Substitutions in a nanobody against a staphylococcal metalloregulator

The surface that the nanobody covered combined helices with their neighbouring loops, in both the early part of the target chain and its C-terminal region. The target was a metalloregulator from Staphylococcus, possibly just one domain of it. All structures and binding outcomes here were predicted by a model, and experiments might show something different.

Target sequence: MLTEEKEDYLKAILTHDGDRSFVSNKTLSQYLNIKPPSVSEMVSRLEKSGYVTTKPYKGVQLSEQGLTYTLDIIKKAPITRIIFN

Starting nanobody: QVQLVESGGRLVQTGGSLRLSCAASGDTSRIYAMGWFRQAPGKEREFVAAIDWIDGSTYYADSVAGRFTISRDNAKNTVALQMNSLKPEDTAIYYCAAEVLTRSLTFTPYWGQGTQVTVSS

Nanobody residues were numbered sequentially, without an antibody numbering scheme. Every substitution was made in the nanobody, and each round was built on and compared with the best design so far, the current lead. This was initially the starting sequence, which had no reliably predicted binding position.

Round 1. Glu99Ile, in CDR3, scored about level with the current lead and was not kept. It replaced a negative charge with a branched hydrocarbon, but neither version settled convincingly on the target.

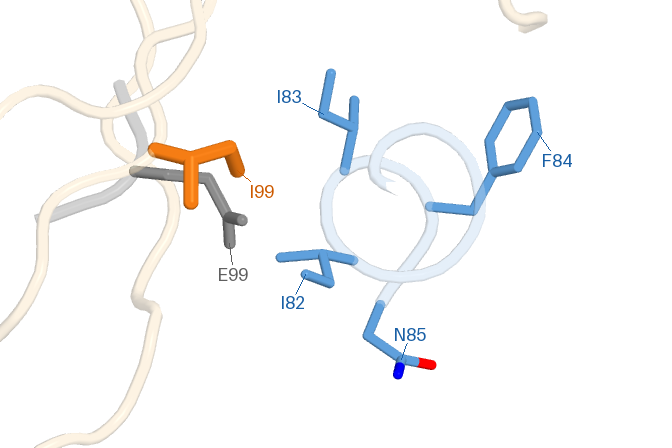
Glu99Ile near target Ile82, Ile83 and Phe84, with the old side chain gray, the new one orange and target residues blue. Here and below, any dashes link polar atoms that lie close in one sampled model; the discussion ignores those that don't recur across predictions.

Round 2. Ala33Asn/Phe107Tyr scored below the current lead. Both substitutions added polar groups, an amide in CDR1 and a hydroxyl in CDR3. Such groups are costly to bury without hydrogen-bond partners, though the pose was too uncertain to show whether that happened.

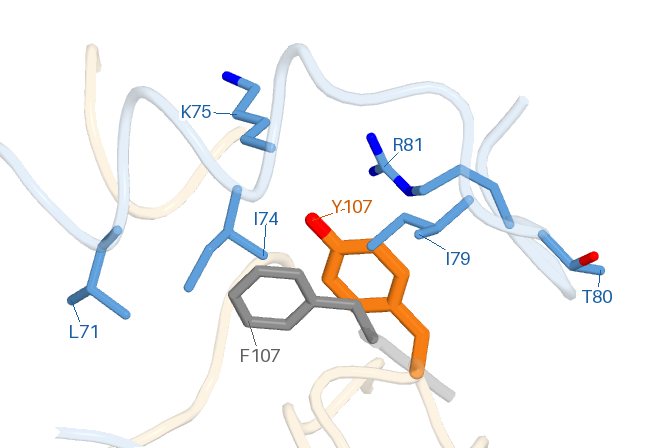
Phe107Tyr with target Leu71, Ile74 and Lys75.

Round 3. Ala33Ser left the score essentially unchanged, and the starting sequence stayed in place. Adding a small hydroxyl to this CDR1 position did not resolve where the nanobody sat.

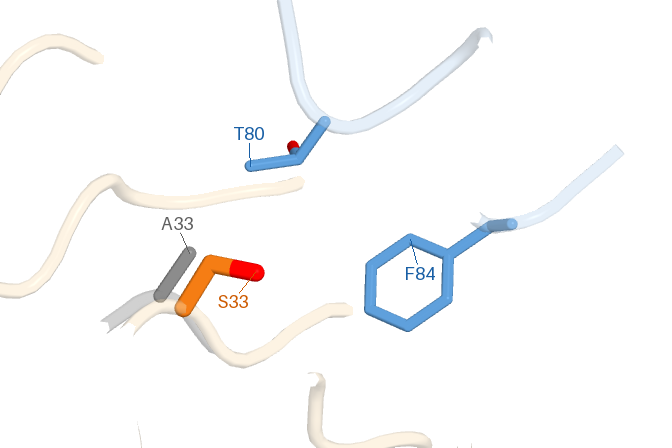
Ala33Ser beside target Thr80 and Phe84.

Round 4. Ala33Leu/Ala97Ser scored on a par with the current lead. Contacts could now be assigned: Leu33 lay against the target's Ile79 and Ile82, a natural match of aliphatic side chains, while Ser97 in CDR3 had no persistent partner. This brought no clear advantage, and the pair was set aside.

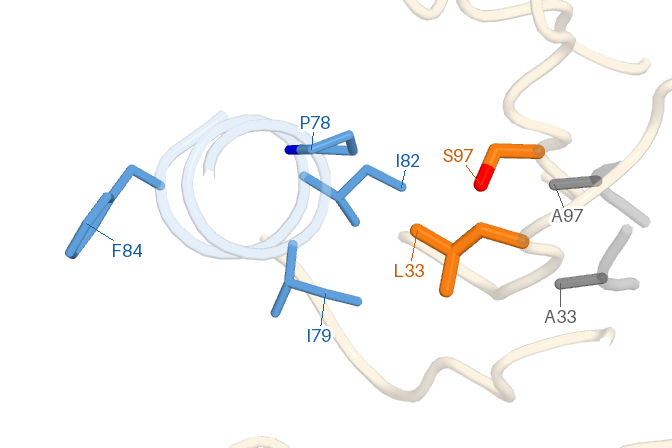
Ala33Leu/Ala97Ser with target Pro78, Ile79, Ile82 and Phe84.

Round 5. Arg30His, in CDR1, scored below the current lead. Histidine is shorter than arginine and mostly neutral, so the lost reach or charge may have mattered, but there were no dependable contacts to confirm it.

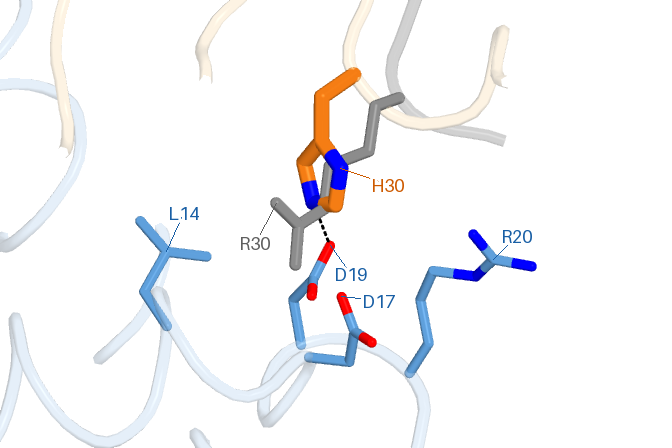
Arg30His near target Asp17, Asp19 and Arg20.

Round 6. With Tyr32Arg/Ala50Lys/Leu105Pro, the design scored below the current lead. It gained positive charges in CDR1 and CDR2, and a backbone-constraining proline in CDR3. The placement remained unresolved, and no one substitution could be blamed.

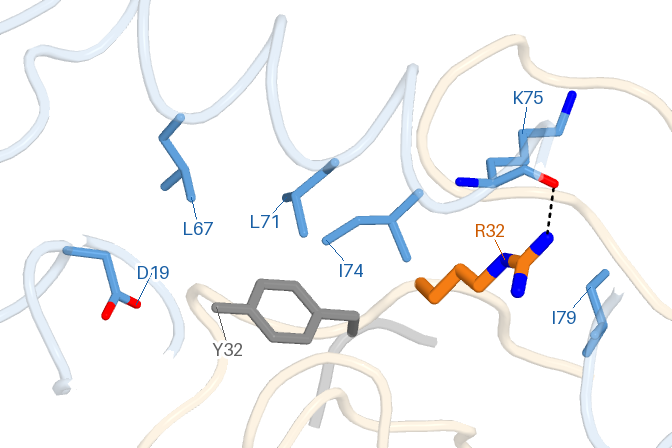
Tyr32Arg with target Asp19, Leu71 and Lys75.

Round 7. Tyr32Gly/Tyr59Asp/Phe107Val also scored below the current lead. Each CDR gave up an aromatic ring, plausibly leaving less surface for packing, although the model offered no trustworthy complex in which to check.

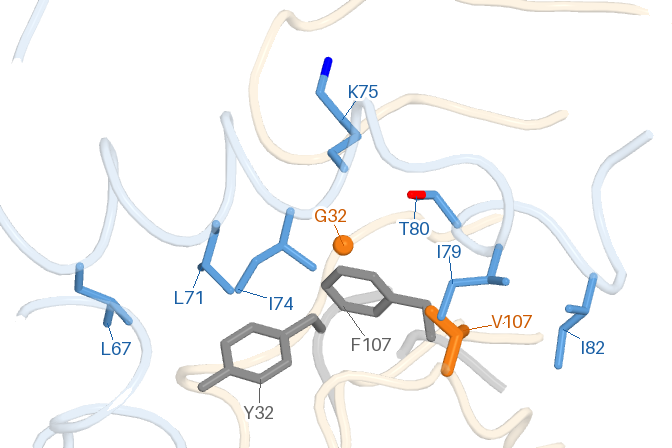
Phe107Val and Tyr32Gly among target Leu71, Ile74, Lys75 and Ile79.

Round 8. Leu101Met/Arg103Asn/Leu105Phe, all in CDR3, scored below the current lead. Two leucines were exchanged for hydrophobic residues of different shape, and a positive charge was removed. Without a settled pose, the cause stayed open.

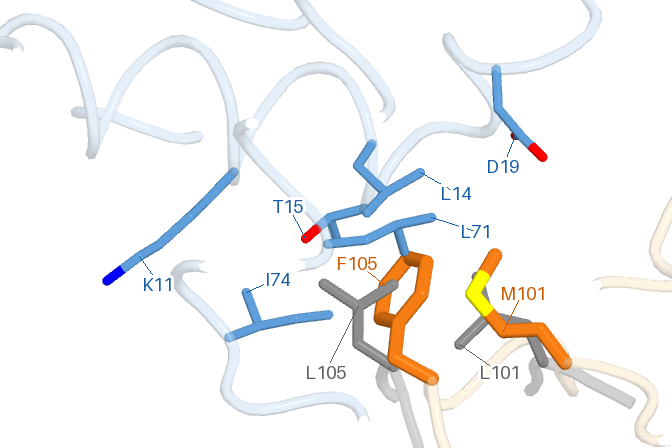
Leu105Phe and Leu101Met near target Lys11, Leu14 and Leu71.

Round 9. Ala50Tyr/Tyr59Phe made little difference to the score and was not retained. CDR2 tolerated the extra ring and the loss of the Tyr59 hydroxyl, but no defined interface emerged.

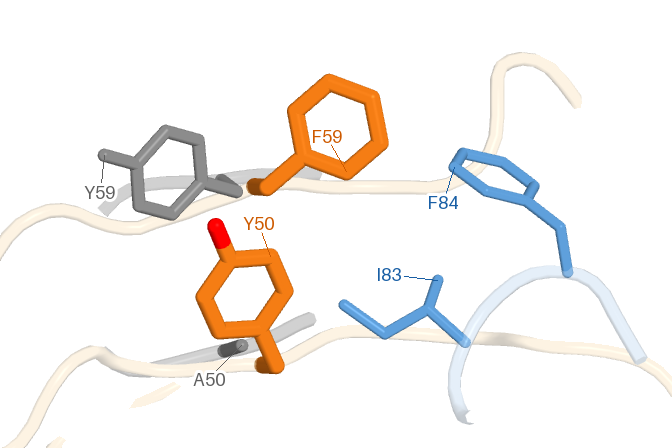
Ala50Tyr/Tyr59Phe beside target Ile83 and Phe84.

Round 10. The combination Ile54Phe/Ala98Tyr/Leu101Val scored below the current lead. It put rings into CDR2 and the base of CDR3 while shortening residue 101. The position on the target was still too doubtful to explain the drop.

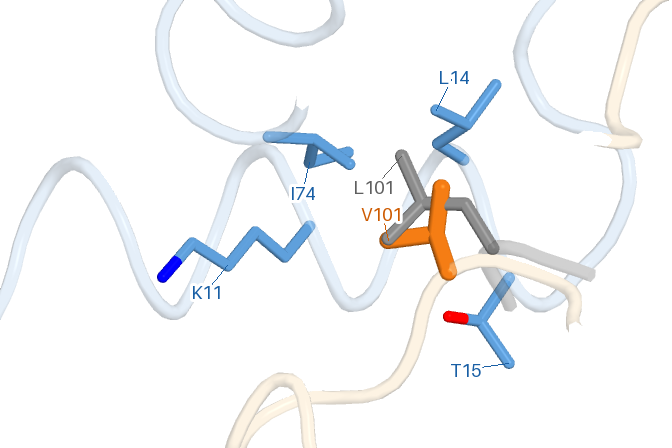
Leu101Val with target Lys11, Leu14 and Ile74, the old binder laid onto the new pose.

Round 11. Ser29Arg/Arg30Gly/Arg103Asn scored below the current lead, again without a reliable pose. It moved the CDR1 arginine back one position and removed the one in CDR3. Alongside rounds 5 and 8, this suggested that the original arginines were useful, though only Arg30 had been tested alone.

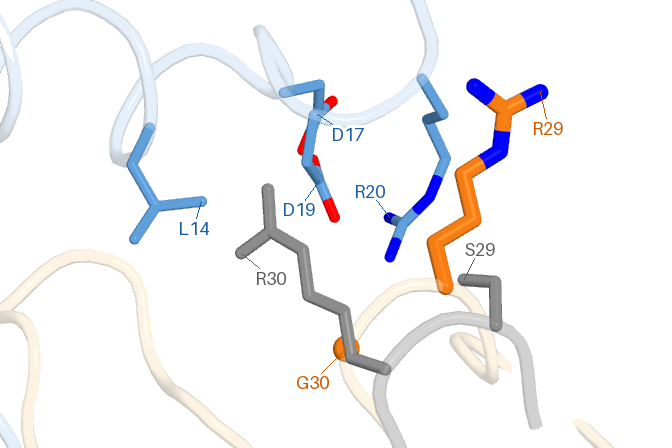
Ser29Arg and Arg30Gly near target Asp17, Asp19 and Arg20.

Round 12. Ser29Lys/Arg103Thr/Leu105Val scored below the current lead as well. CDR1 gained a positive charge, while CDR3 lost one along with some hydrophobic bulk. No firm contacts were available to separate these effects.

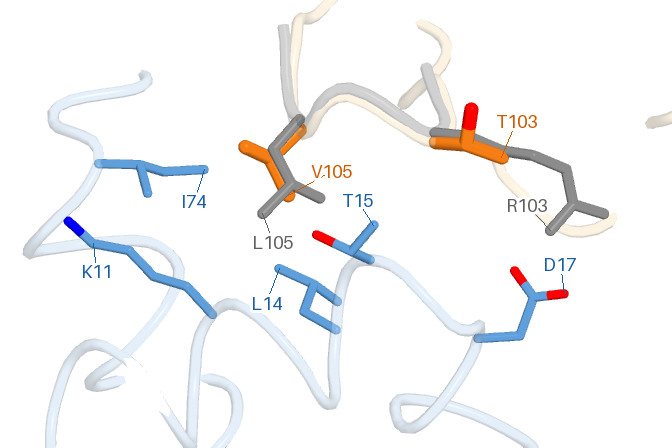
Leu105Val and Arg103Thr with target Lys11, Leu14, Thr15 and Asp17.

Round 13. Tyr32Asp/Ala97Val scored below the current lead, and its binding position was unclear. Every design that replaced the CDR1 ring at position 32 had fared worse, hinting at a role for tyrosine, but each had carried other substitutions too.

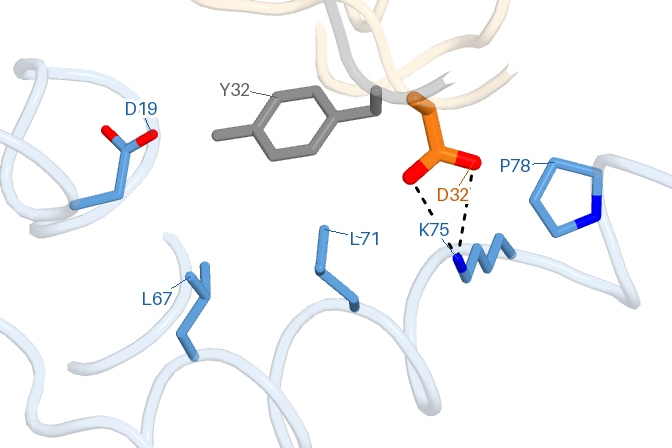
Tyr32Asp near target Asp19, Leu71 and Lys75.

Round 14. Asp52Leu/Ile54Leu/Thr106Ser scored above the starting sequence and became the current lead. The nanobody now had a defined pose. In CDR2, Leu52 rested on the target's Thr80, and Leu54 grazed its Thr68 and Ile79; Ser106 in CDR3 made no lasting contact. Replacing a carboxylate with leucine may have made CDR2 easier to bury against this largely nonpolar patch, but the three substitutions were never separated.

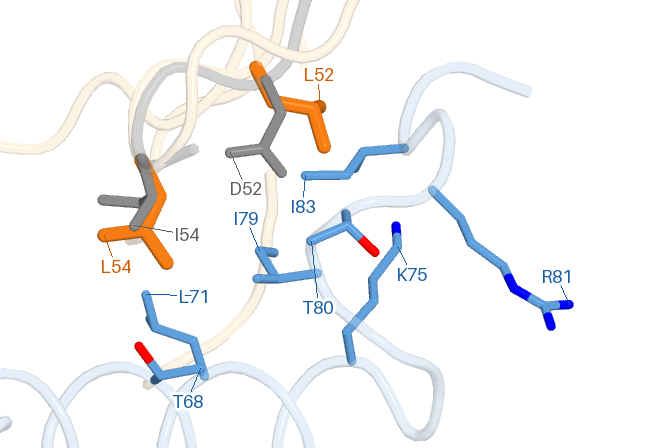
Asp52Leu and Ile54Leu with target Thr68, Ile79 and Thr80.

Round 15. Ala33Leu/Leu54Val scored below the new lead, which was retained. Leu33 met the target's Phe84 just as alanine had, and Val54 lay against target Leu67 in place of the light contacts with Thr68 and Ile79. Nanobody Leu52 and Trp111 gained packing on Ile79 and Phe84, respectively. However, nanobody Tyr59 lost both its hydrogen bond to the target's Thr80 backbone and its packing on Ile82, which may have outweighed those gains.

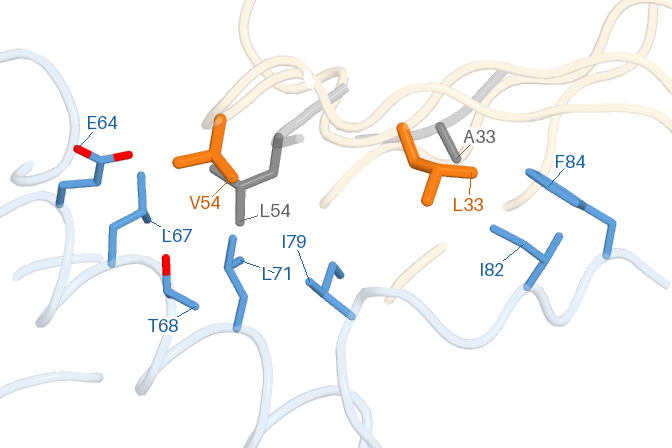
Ala33Leu/Leu54Val with target Leu67, Thr68, Ile79 and Phe84.

Round 16. Ala97Ser/Leu101Phe scored far above the current lead and replaced it. Leu101 had packed only on the target's Leu14, whereas Phe101 also reached Asp19, Leu67 and Leu71. Ser97 gave up the contact that alanine had made with target Phe84.

The pose shifted as well. In CDR1, Asp27 formed a salt bridge with target Arg20, Arg30 lay along that same arginine, and Tyr32 packed on target Lys75. Hydrogen bonds were lost from nanobody Arg30, Tyr32 and Tyr59 to the target's Leu14 backbone, Asp19 and Thr80 backbone, respectively. A broad ring spanning several leucines was the likeliest source of the gain, especially as Ala97Ser had been part of a neutral pair in round 4, though Leu101Phe was not tested alone.

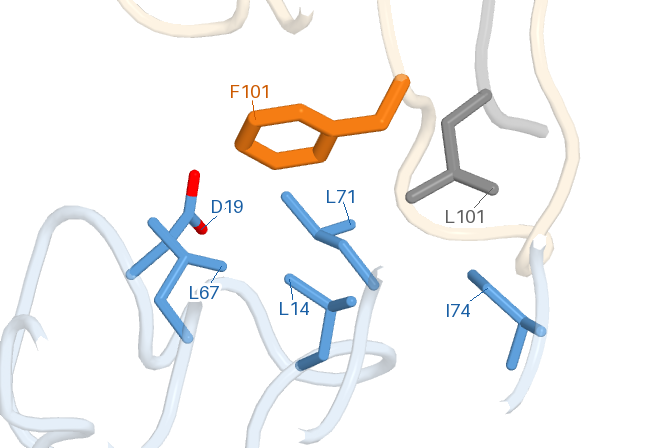
Leu101Phe among target Leu14, Asp19, Leu67 and Leu71.

Round 17. Phe101Met/Phe107His/Pro109Ile scored far below the current lead, and the pose was no longer dependable. In the lead, Phe101 had covered the leucine patch, Phe107 had packed on the target's Leu71, Ile74 and Lys75, and Pro109 had brushed its Ile83. A flexible methionine and a more polar histidine probably matched this surface poorly, and losing proline may have loosened CDR3.

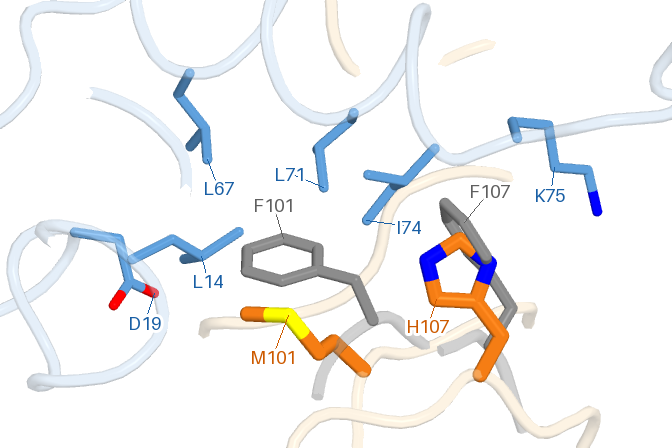
Phe101Met and Phe107His with target Leu14, Leu71 and Ile74, the variant laid onto the earlier design's pose.

Round 18. Leu52Arg/Phe101Leu likewise scored far below the current lead. Arg52 traded packing on the target's Ile79 for a salt bridge with its Asp72, while Leu101 kept target Leu14 and Leu71 but lost Asp19 and Leu67. The pose moved, letting nanobody Arg30 pack on Asp19 and Tyr32 hydrogen-bond to Asp72. Nanobody Arg103, however, lost its hydrogen bonds and packing with target Thr15 and came close to the like-charged Arg20. The new polar contacts apparently could not make up for these losses.

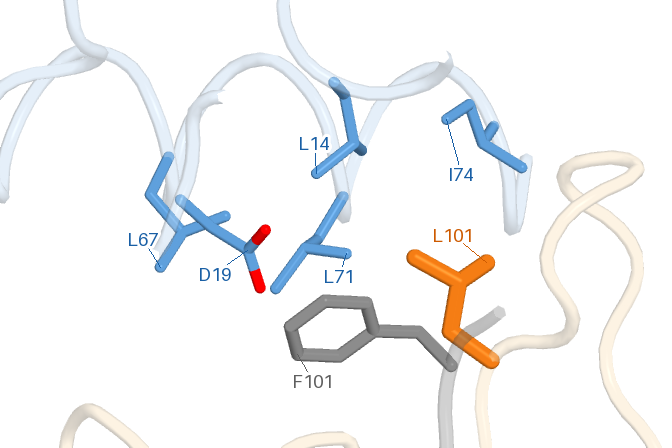
Phe101Leu with target Leu14, Asp19, Leu67 and Leu71.

Round 19. Thr108Ile scored above the current lead and was kept. Neither side chain at this CDR3 position touched the target consistently, so the contacts did not explain the gain. An effect on the loop's own conformation was possible.

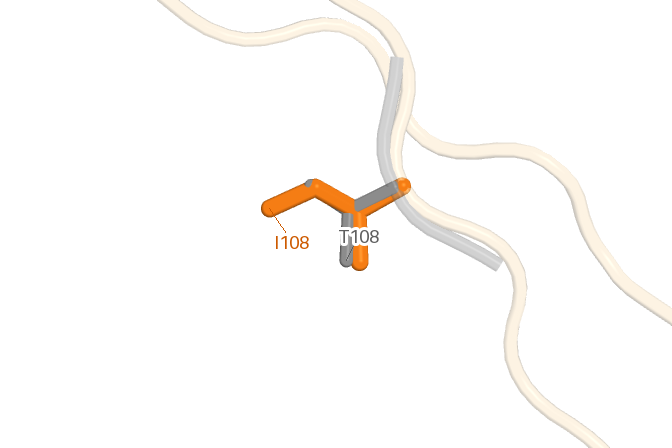
Thr108Ile, with no target residue close enough to be drawn.

The best design overall came from round 19 and carried Asp52Leu/Ile54Leu/Ala97Ser/Leu101Phe/Thr106Ser/Thr108Ile. It scored far above the start, with a moderately confident predicted interface.

Final nanobody: QVQLVESGGRLVQTGGSLRLSCAASGDTSRIYAMGWFRQAPGKEREFVAAILWLDGSTYYADSVAGRFTISRDNAKNTVALQMNSLKPEDTAIYYCSAEVFTRSLSFIPYWGQGTQVTVSS

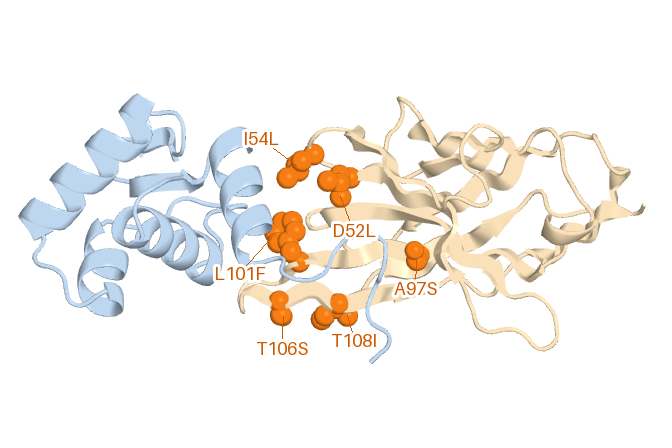
The whole final complex, with the target pale blue, the binder pale orange and side chains that differ from the start as orange spheres.

Against this target, the predictions favored hydrophobic coverage of the helices, led by an aromatic ring at nanobody position 101 over target Leu14, Leu67 and Leu71. Phe107 and Tyr32 added rings against target Leu71 and Lys75, and Leu105 covered Lys11, Leu14 and Ile74. In CDR2, the preferred design had leucine at 52 against target Ile79 and at 54 against Leu67 and Thr68. The target's C-terminal loop also took nonpolar partners: Ala33 and Tyr59 on Ile79, Phe47 on Thr80, Phe37 and Pro109 on Ile82, and Trp111 on Phe84.

Complementary charges accompanied this packing. Nanobody Arg30 paired with target Asp17 and Asp19 despite lying near Arg20, which was met by nanobody Asp27 and Ser29. Arg103 paired with target Asp17 and hydrogen-bonded to Thr15, while Glu99 paired with Lys75, although replacing Glu99 had been neutral in the starting design. The predictions disfavored designs that replaced either arginine, put a charge at 52, or gave up the ring at 32, 101 or 107, with the caution that most of this evidence came from combined substitutions.